The starting design is a nanobody whose three CDR loops and neighbouring framework lie against the target, a thiamine pyrophosphate enzyme N-terminal TPP-binding domain-containing protein from Pseudomonadota. All structures and binding effects here are predictions, not measurements.

Target sequence: MHWIQVIIGPLETLTAARRELPAAVVCPLRQGFALIPITDEVEAALRVRGDQALAVRPHSGEMAVGVARLAAELSEAGPIVYAATYIHGGTGGQDAIAWLGGQVVINLGDDEDAMSPWPDSPISRVLRHIGVVAAEGEDEFDALGLGSHRSNEAWAKEAALDGAQGG

Starting nanobody: QVQLQESGGGLVQAGGSLRLSCAVSGITFSAATMYWYRQAPGKQRELVAIIDLRGETLYADSAKGRFTISRDNTKNTVYLQMDNLKPEDTAVYYCNALVGPVLYWGQGTQVTVSS

This is the structural model for those sequences.
């Protein structure tokens, strides 16, 4: 099973965001990016900040109410991606949404049980459009190291073990 | 020093065409995703078009079928061909470059479409 919901963005931007969102765990990726897994603790903190939904939603999944507002705010400093996977037994799909300058610039997703063919998954296509570089034979999902963990909890646990959240 | 220099704006009658250019220096242009945005007076900035480092393009609904983004990596330049222009296309047009997580902004060029 591959079931993640994360915010991806510049490492410095996400690290600084912890000042307003101390529940967030920042997990370094490659190429100067990082992610914040949208854990239950992060969802709860975002709900306290504001419950208003923005008029943007993923193609096939559900995005927690404070996430779109957070992504838009953070995107003033650089690209921000919401990435979600709903993969079980080789079926399911992905959603990806990118913000730049406070605005949604891309919103892609798979239809139910109609996964996009490699290397053009919704997440890889969105990462490509924000400038992630993939080598030949590699997609952008793998180029960032996004496949290192299969759940938000596994991502959050990895960062705690590394002590990378001192800050 | 990174520089993004837009050109090709101006006054045009409705139904006409303009080609905007954005010349880029100080970065590895072939690794950049390039964007065109626009901002009309009193409105929020909006995306017009994207072209990524592999040449794949995306367009806002307002631009589809009328505008074409392209790039020439030998000249470090991105273009926006705008056809069948309408008064609502009047705006300052900005180019942006995104290289990894780093975003660079152009200064903008004015496009004015008269009826």
């Amino acid at each position: 099973m591959h079931w993640i919901q994360v915010i991806i963005g510049p490492l410095e931007t996400l690290t600084a965001a912890r000042r307003e969102l101390p529940a967030a765990v920042v997990c370094p990726l490659r190429q100067g990016f990082a992610l914040i897994p949208i854990t239950d603790e992060v969802e709860a903190a975002l709900r306290v900040r504001g419950d208003q939904a923005l008029a943007v939603r993923p193609h096939s999944g559900e995005m927690a109410v404070g996430v779109a507002r957070l992504a838009a705010e953070l995107s003033e400093a650089g690209p921000i991606v919401y990435a979600a996977t709903y993969i079980h037994g080789g079926t399911g799909g992905q959603d990806a949404i990118a913000w730049l300058g406070g605005q949604v610039v891309i919103n892609l997703g798979d239809d139910e049980d109609a996964m996009s063919p490699w290397p053009d998954s919704p997440i890889s296509r969105v990462l490509r459009h924000i400038g992630v570089v993939a080598a030949e034979g590699e997609d952008e999902f793998d180029a960032l190291g996004l496949g290192s963990h299969r759940s938000n909890e596994a991502w959050a646990k990895e960062a705690a073990l590394d002590g990378a959240q001192g800050g | 020093q990174v520089q993004l220099q837009e050109s090709g704006g101006g006054l045009v009658q409705a139904g006409g065409s303009l080609r905007l250019s954005c010349a880029v220096s100080g970065i590895t242009f072939s690794a950049a995703t390039m964007y065109w945005y626009r901002q009309a007076p009193g409105k929020q900035r909006e995306l017009v078009a994207i072209i990524d480092l592999r040449g794949e393009t995306l367009y806002a609904d307002s631009a589809k079928g009328r505008f074409t983004i392209s790039r020439d990596n030998t000249k470090n330049t991105v273009y926006l061909q705008m056809d069948n222009l309408k008064p609502e296309d009047t705006a300052v047009y900005y180019c942006n470059a995104l290289v990894g997580p780093v975003l660079y902004w152009g200064q903008g060029t004015q496009v004015t479409v008269s009826s």

Numbering is sequential along each chain. The binder's CDR1 and CDR2 gather around the target helix bearing Arg128 and His129. CDR3 covers a largely nonpolar target patch of Pro10, Phe33, Pro79 and Ile130, while the framework meets target strand residues Leu100 and Val105. Each design mutates the incumbent, the best nanobody so far.

## Design 1: position 52

Binder Asp52, in CDR2, rests against target Arg128 and His129. What happens on mutating Asp52 to Arg? The result is a far poorer predicted binder, with no reliable placement on the target. A long, positive side chain probably crowds this spot and repels Arg128.

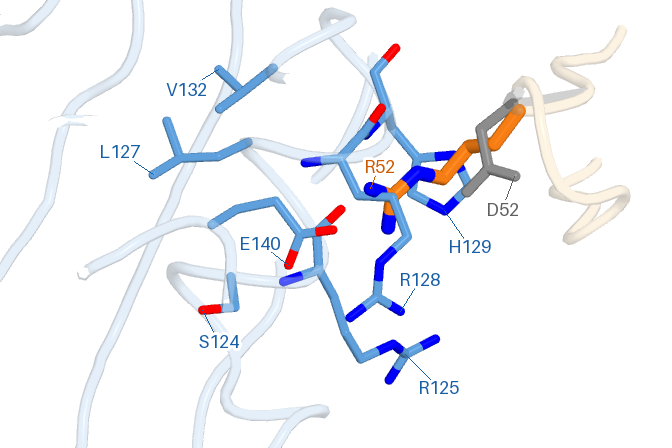
Asp52 to Arg, laid onto the earlier pose near target Arg128 and His129, with the old side chain gray, the new one orange and target residues blue. In every panel, a dashed line is a polar contact in that particular model; only those that persist from model to model count as bonds in the text.

## Design 2: position 101

In CDR3, Pro101 touches target Pro10, Gly32 and Phe33. How does Pro101 to Trp fare? Predicted binding is about the same. The indole reaches target Pro79 but gives up Gly32, and binder Thr33 and Tyr37 shed contacts, so gains and losses may cancel.

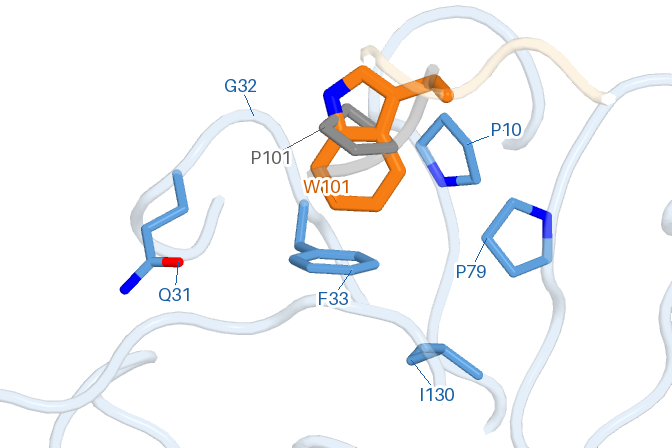
Pro101 to Trp beside target Pro10, Phe33 and Pro79.

## Design 3: positions 50, 52 and 103

Binder Ile50 meets target Val105, Asp52 meets target Arg128 and His129, and CDR3's Leu103 meets target Leu100. What comes of combining Ile50 to Tyr, Asp52 to His and Leu103 to Tyr? This is a much poorer predicted binder, without a trustworthy pose. The rings may overfill the interface, though no single mutation can be blamed.

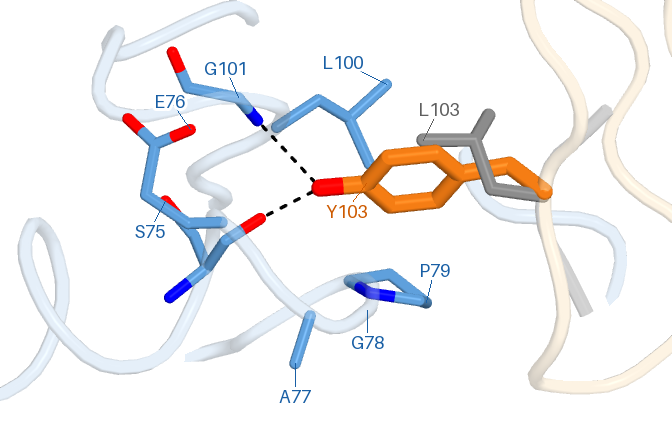
Leu103 to Tyr near target Pro79 and Leu100.

## Design 4: position 100

Gly100 of CDR3 only grazes target Phe33, Pro79, Ile130 and Gly131. Does Gly100 to Ala matter? It makes neither a better nor a poorer predicted binder. The added methyl settles against target Phe33 and Gly131, apparently fitting without adding much.

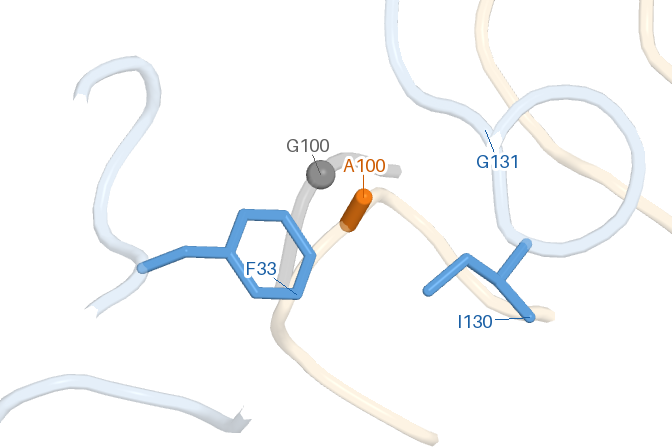
Gly100 to Ala with target Phe33, Ile130 and Gly131.

## Design 5: positions 33, 52 and 101

CDR1's Thr33 leans on target His129 and hydrogen-bonds to the backbone of Arg128, His129 and Gly131. Binder Asp52 adjoins the same helix, and Pro101 covers the nonpolar patch. What do Thr33 to Val, Asp52 to Asn and Pro101 to Gly do together? They leave predicted binding roughly level.

Val33 contacts target His129 and Ile130, Asn52 adds a hydrogen bond to His129, and Gly101 scarcely reaches the target. Opposing effects could be hidden in the combination.

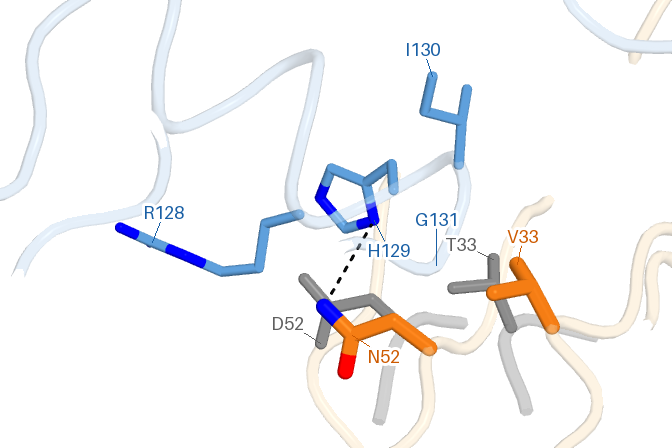
Thr33 to Val and Asp52 to Asn beside target Arg128, His129 and Ile130.

## Design 6: position 98

Leu98 of CDR3 nestles against target Pro79 and Ile130. What follows from Leu98 to Lys? The nanobody is a far poorer predicted binder and cannot be placed with confidence. Burying a charge among nonpolar side chains is the likely cost.

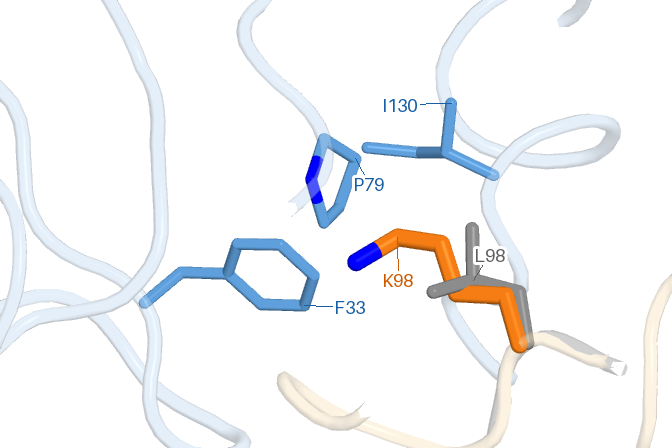
Leu98 to Lys, laid onto the earlier pose near target Phe33, Pro79 and Ile130.

## Design 7: position 54

CDR2's Arg54 forms a salt bridge with target Glu140 but also lies against the like-charged Arg128. Which way does Arg54 to Gly tip the balance? It gives a poorer predicted binder. Glycine keeps no lasting target contact, suggesting that arginine's bridge and packing outweigh the repulsion.

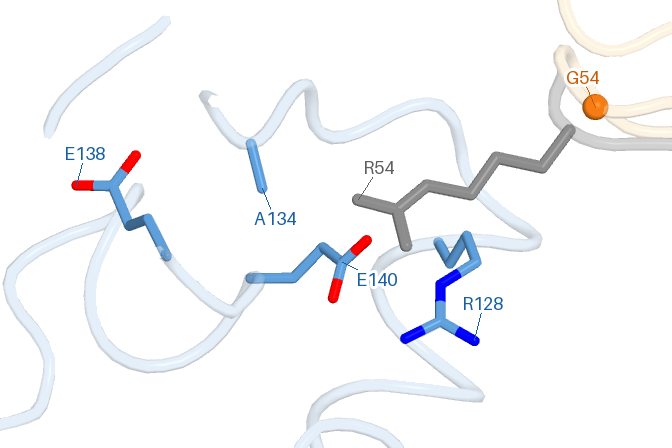
Arg54 to Gly with target Arg128 and Glu140.

## Design 8: position 33

Binder Thr33 touches target His129 and hydrogen-bonds to the surrounding backbone. What about Thr33 to Ile? This design is a poorer predicted binder, and its pose is uncertain. Valine also lacks the hydroxyl and is tolerated in design 5, so isoleucine's extra bulk may be responsible.

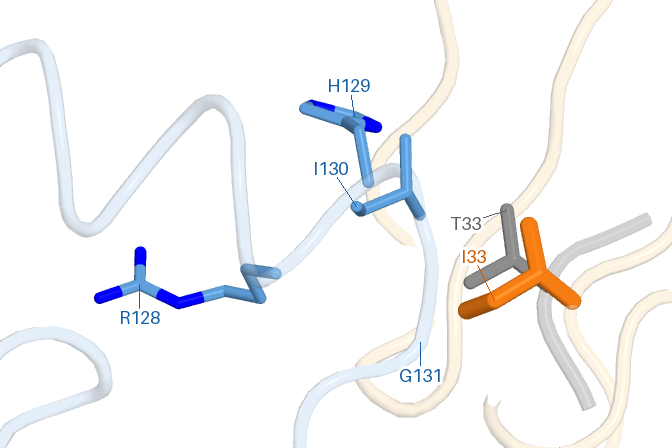
Thr33 to Ile beside target Arg128 through Gly131.

## Design 9: position 100

Binder Gly100 sits in light contact with target Phe33, Pro79, Ile130 and Gly131. How does the site respond to Gly100 to Arg? A much poorer predicted binder results, with no dependable pose. A space that accepts alanine is probably too tight or too nonpolar for arginine.

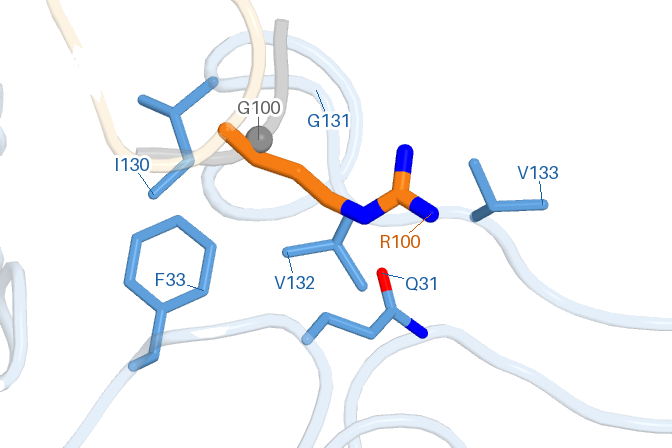
Gly100 to Arg near target Phe33, Ile130 and Gly131.

## Design 10: position 58

Leu58 in CDR2 lies on target Ile106 and His129. What does Leu58 to Thr change? Predicted binding hardly moves. Thr58 hydrogen-bonds to His129, which binder Ile50 now touches too, perhaps offsetting the lost leucine packing.

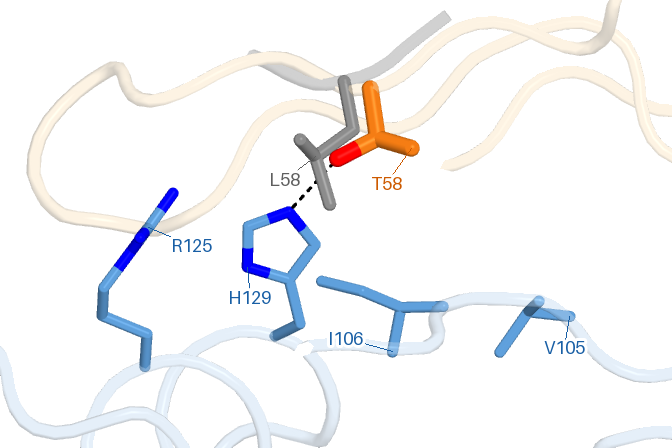
Leu58 to Thr with target Ile106 and His129.

## Design 11: position 33

The incumbent's Thr33 still bonds to the target backbone around His129. What does Thr33 to Val do alone? It makes a better predicted binder, which becomes the incumbent.

Val33 gives up the hydrogen bonds and fits against target His129 and Ile130, while binder Leu53 gains contact with target Gly131. Valine is close to threonine in size, so it probably adds nonpolar packing without the crowding suspected for isoleucine.

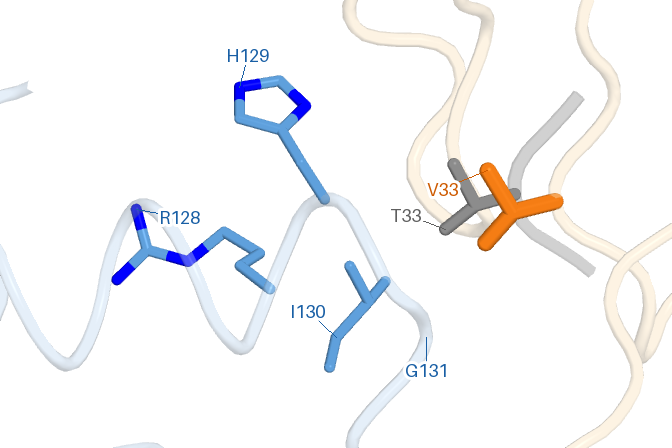
Thr33 to Val beside target His129, Ile130 and Gly131.

## Design 12: position 52

In this incumbent, Asp52 both touches and hydrogen-bonds to target His129. How does Asp52 to Ser compare? It is a comparable predicted binder. Serine stays against His129, and binder Glu56 gains a salt bridge with target Arg125. The charge at position 52 seems dispensable.

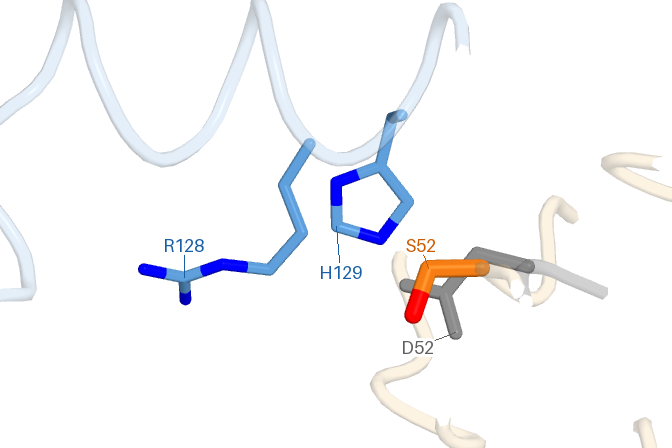
Asp52 to Ser with target Arg128 and His129.

## Design 13: position 50

CDR2's Ile50 now rests on target Ile106. What is the effect of Ile50 to Val? The design is a poorer predicted binder. Val50 loses Ile106 and merely brushes target His129, so it is probably too short to fill the space.

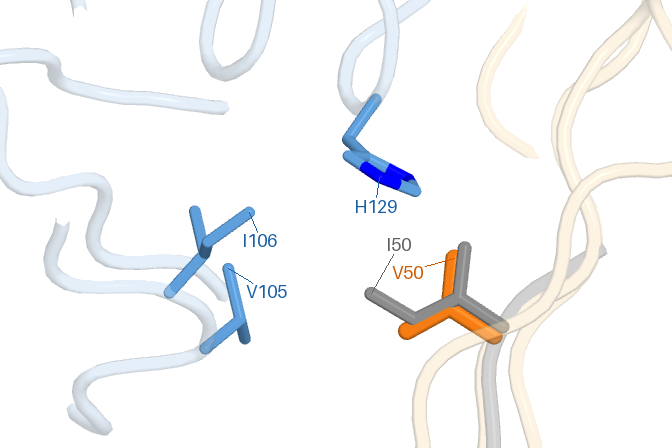
Ile50 to Val near target Val105, Ile106 and His129.

## Design 14: position 101

Binder Pro101 still covers target Pro10, Gly32 and Phe33. Where does Pro101 to Phe lead? This is a far better predicted binder and takes over as incumbent.

Phe101 keeps those partners and adds target Pro79, whereas tryptophan trades Gly32 away. The smaller aromatic ring seems to match the patch more closely. Shifts elsewhere may contribute, including a salt bridge from binder Glu56 to target Arg128.

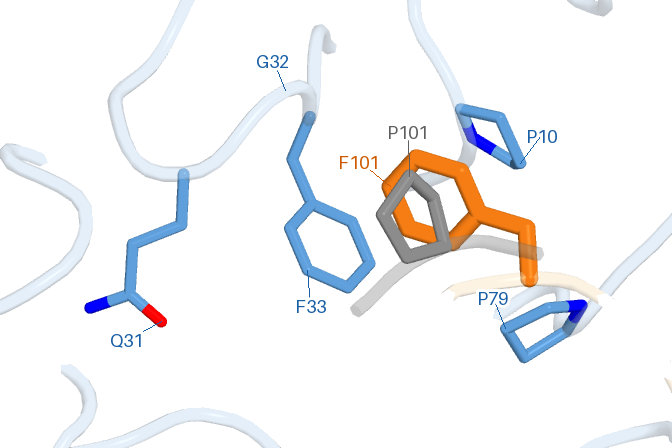
Pro101 to Phe among target Pro10, Gly32, Phe33 and Pro79.

## Design 15: positions 31, 52 and 57

CDR1's Ala31 has no stable target contact. In CDR2, Asp52 meets target Arg128 and His129, and Thr57 skims His129. What results from Ala31 to Asp, Asp52 to Ser and Thr57 to Pro? Together they give a better predicted binder, and all three carry forward.

Asp31 remains unengaged, Ser52 touches target Arg128, and Pro57 only skims His129. Binder Glu56, however, gains a salt bridge to target Arg125, plus packing and a backbone hydrogen bond with His129. A subtly reshaped CDR2 may explain the gain, but no one mutation can take the credit.

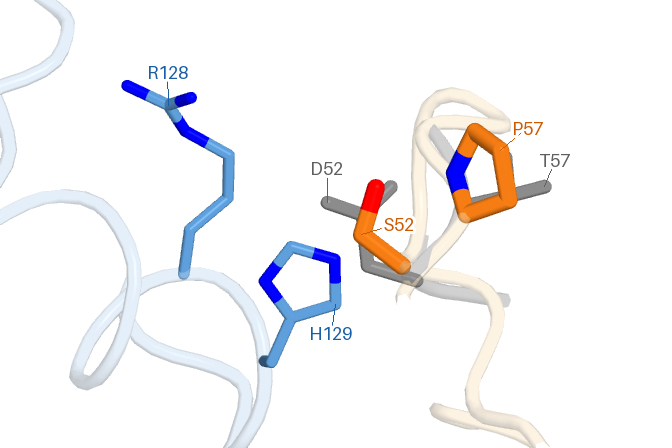
Asp52 to Ser and Thr57 to Pro beside target Arg128 and His129.

## Design 16: positions 51, 54 and 98

Binder Ile51 makes no persistent target contact, Arg54 pairs with target Glu140, and Leu98 sits on target Pro79 and Ile130. How do Ile51 to Leu, Arg54 to Ser and Leu98 to Val perform together? They produce a far poorer predicted binder.

Leu51 stays out of contact, Ser54 loses the salt bridge, and Val98 exchanges leucine's partners for target Leu100. Either loss could matter, and their shares cannot be separated.

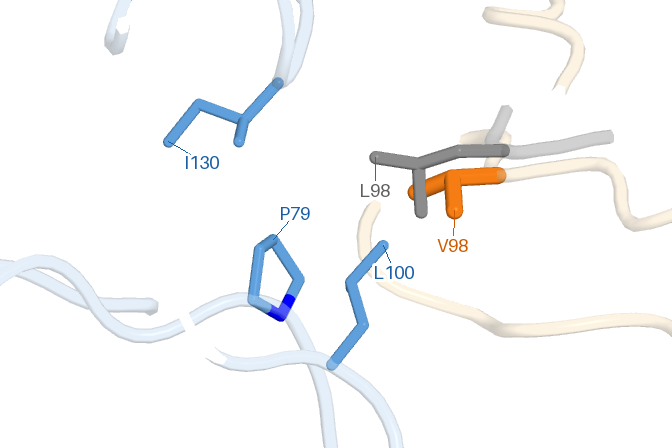
Leu98 to Val with target Pro79, Leu100 and Ile130.

## Design 17: position 98

The incumbent's Leu98 lies against target Pro79 and Ile130. What happens with Leu98 to Gln? It is a poorer predicted binder. Gln98 keeps Ile130 and hydrogen-bonds to its backbone, but loses Pro79. The polar bond apparently cannot replace leucine's nonpolar fit.

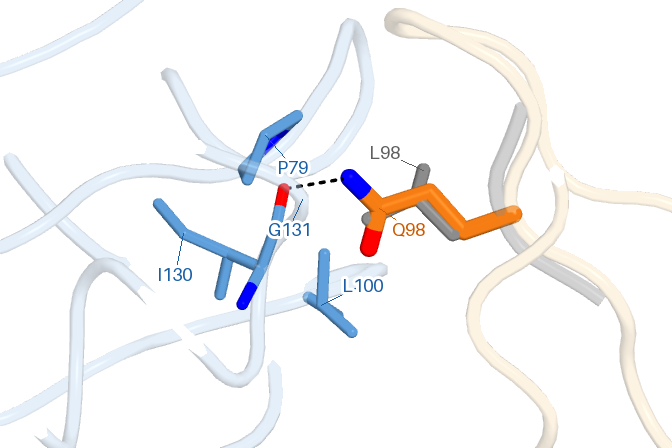
Leu98 to Gln near target Pro79 and Ile130.

## What the predictions favor

Design 15 is the best overall and a far better predicted binder than the start. It carries Ala31 to Asp, Thr33 to Val, Asp52 to Ser, Thr57 to Pro and Pro101 to Phe, and its interface is modelled with confidence.

Final nanobody: QVQLQESGGGLVQAGGSLRLSCAVSGITFSDAVMYWYRQAPGKQRELVAIISLRGEPLYADSAKGRFTISRDNTKNTVYLQMDNLKPEDTAVYYCNALVGFVLYWGQGTQVTVSS

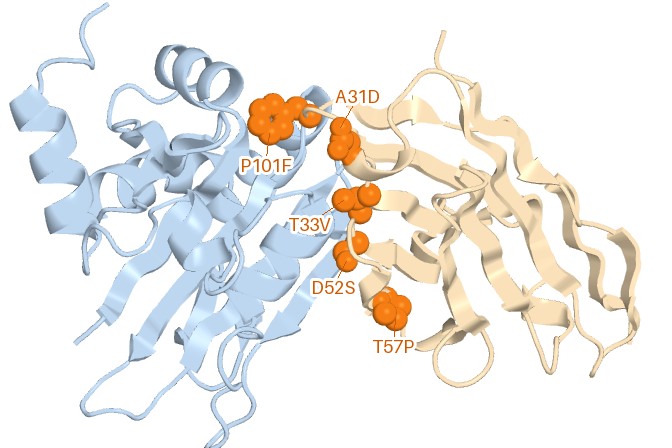
The final complex, with the target pale blue, the binder pale orange and side chains that differ from the start as orange spheres.

On the target's nonpolar patch, the predictions favor closely fitted hydrophobic side chains: phenylalanine at binder position 101 and leucine at 98, with a small glycine or alanine at 100. Around target His129 and Ile106, they favor valine at binder position 33 and isoleucine at 50, where even one carbon matters, and a compact residue such as serine at 52.

At the charged edge, they favor keeping binder Arg54 opposite target Glu140. Binder Glu56 pairs with target Arg125 and Arg128, although no mutation tests it. The predictions argue against polar or charged residues at binder position 98, arginine at 52 or 100, extra bulk at 33, and shortening the side chains at 50 or 54.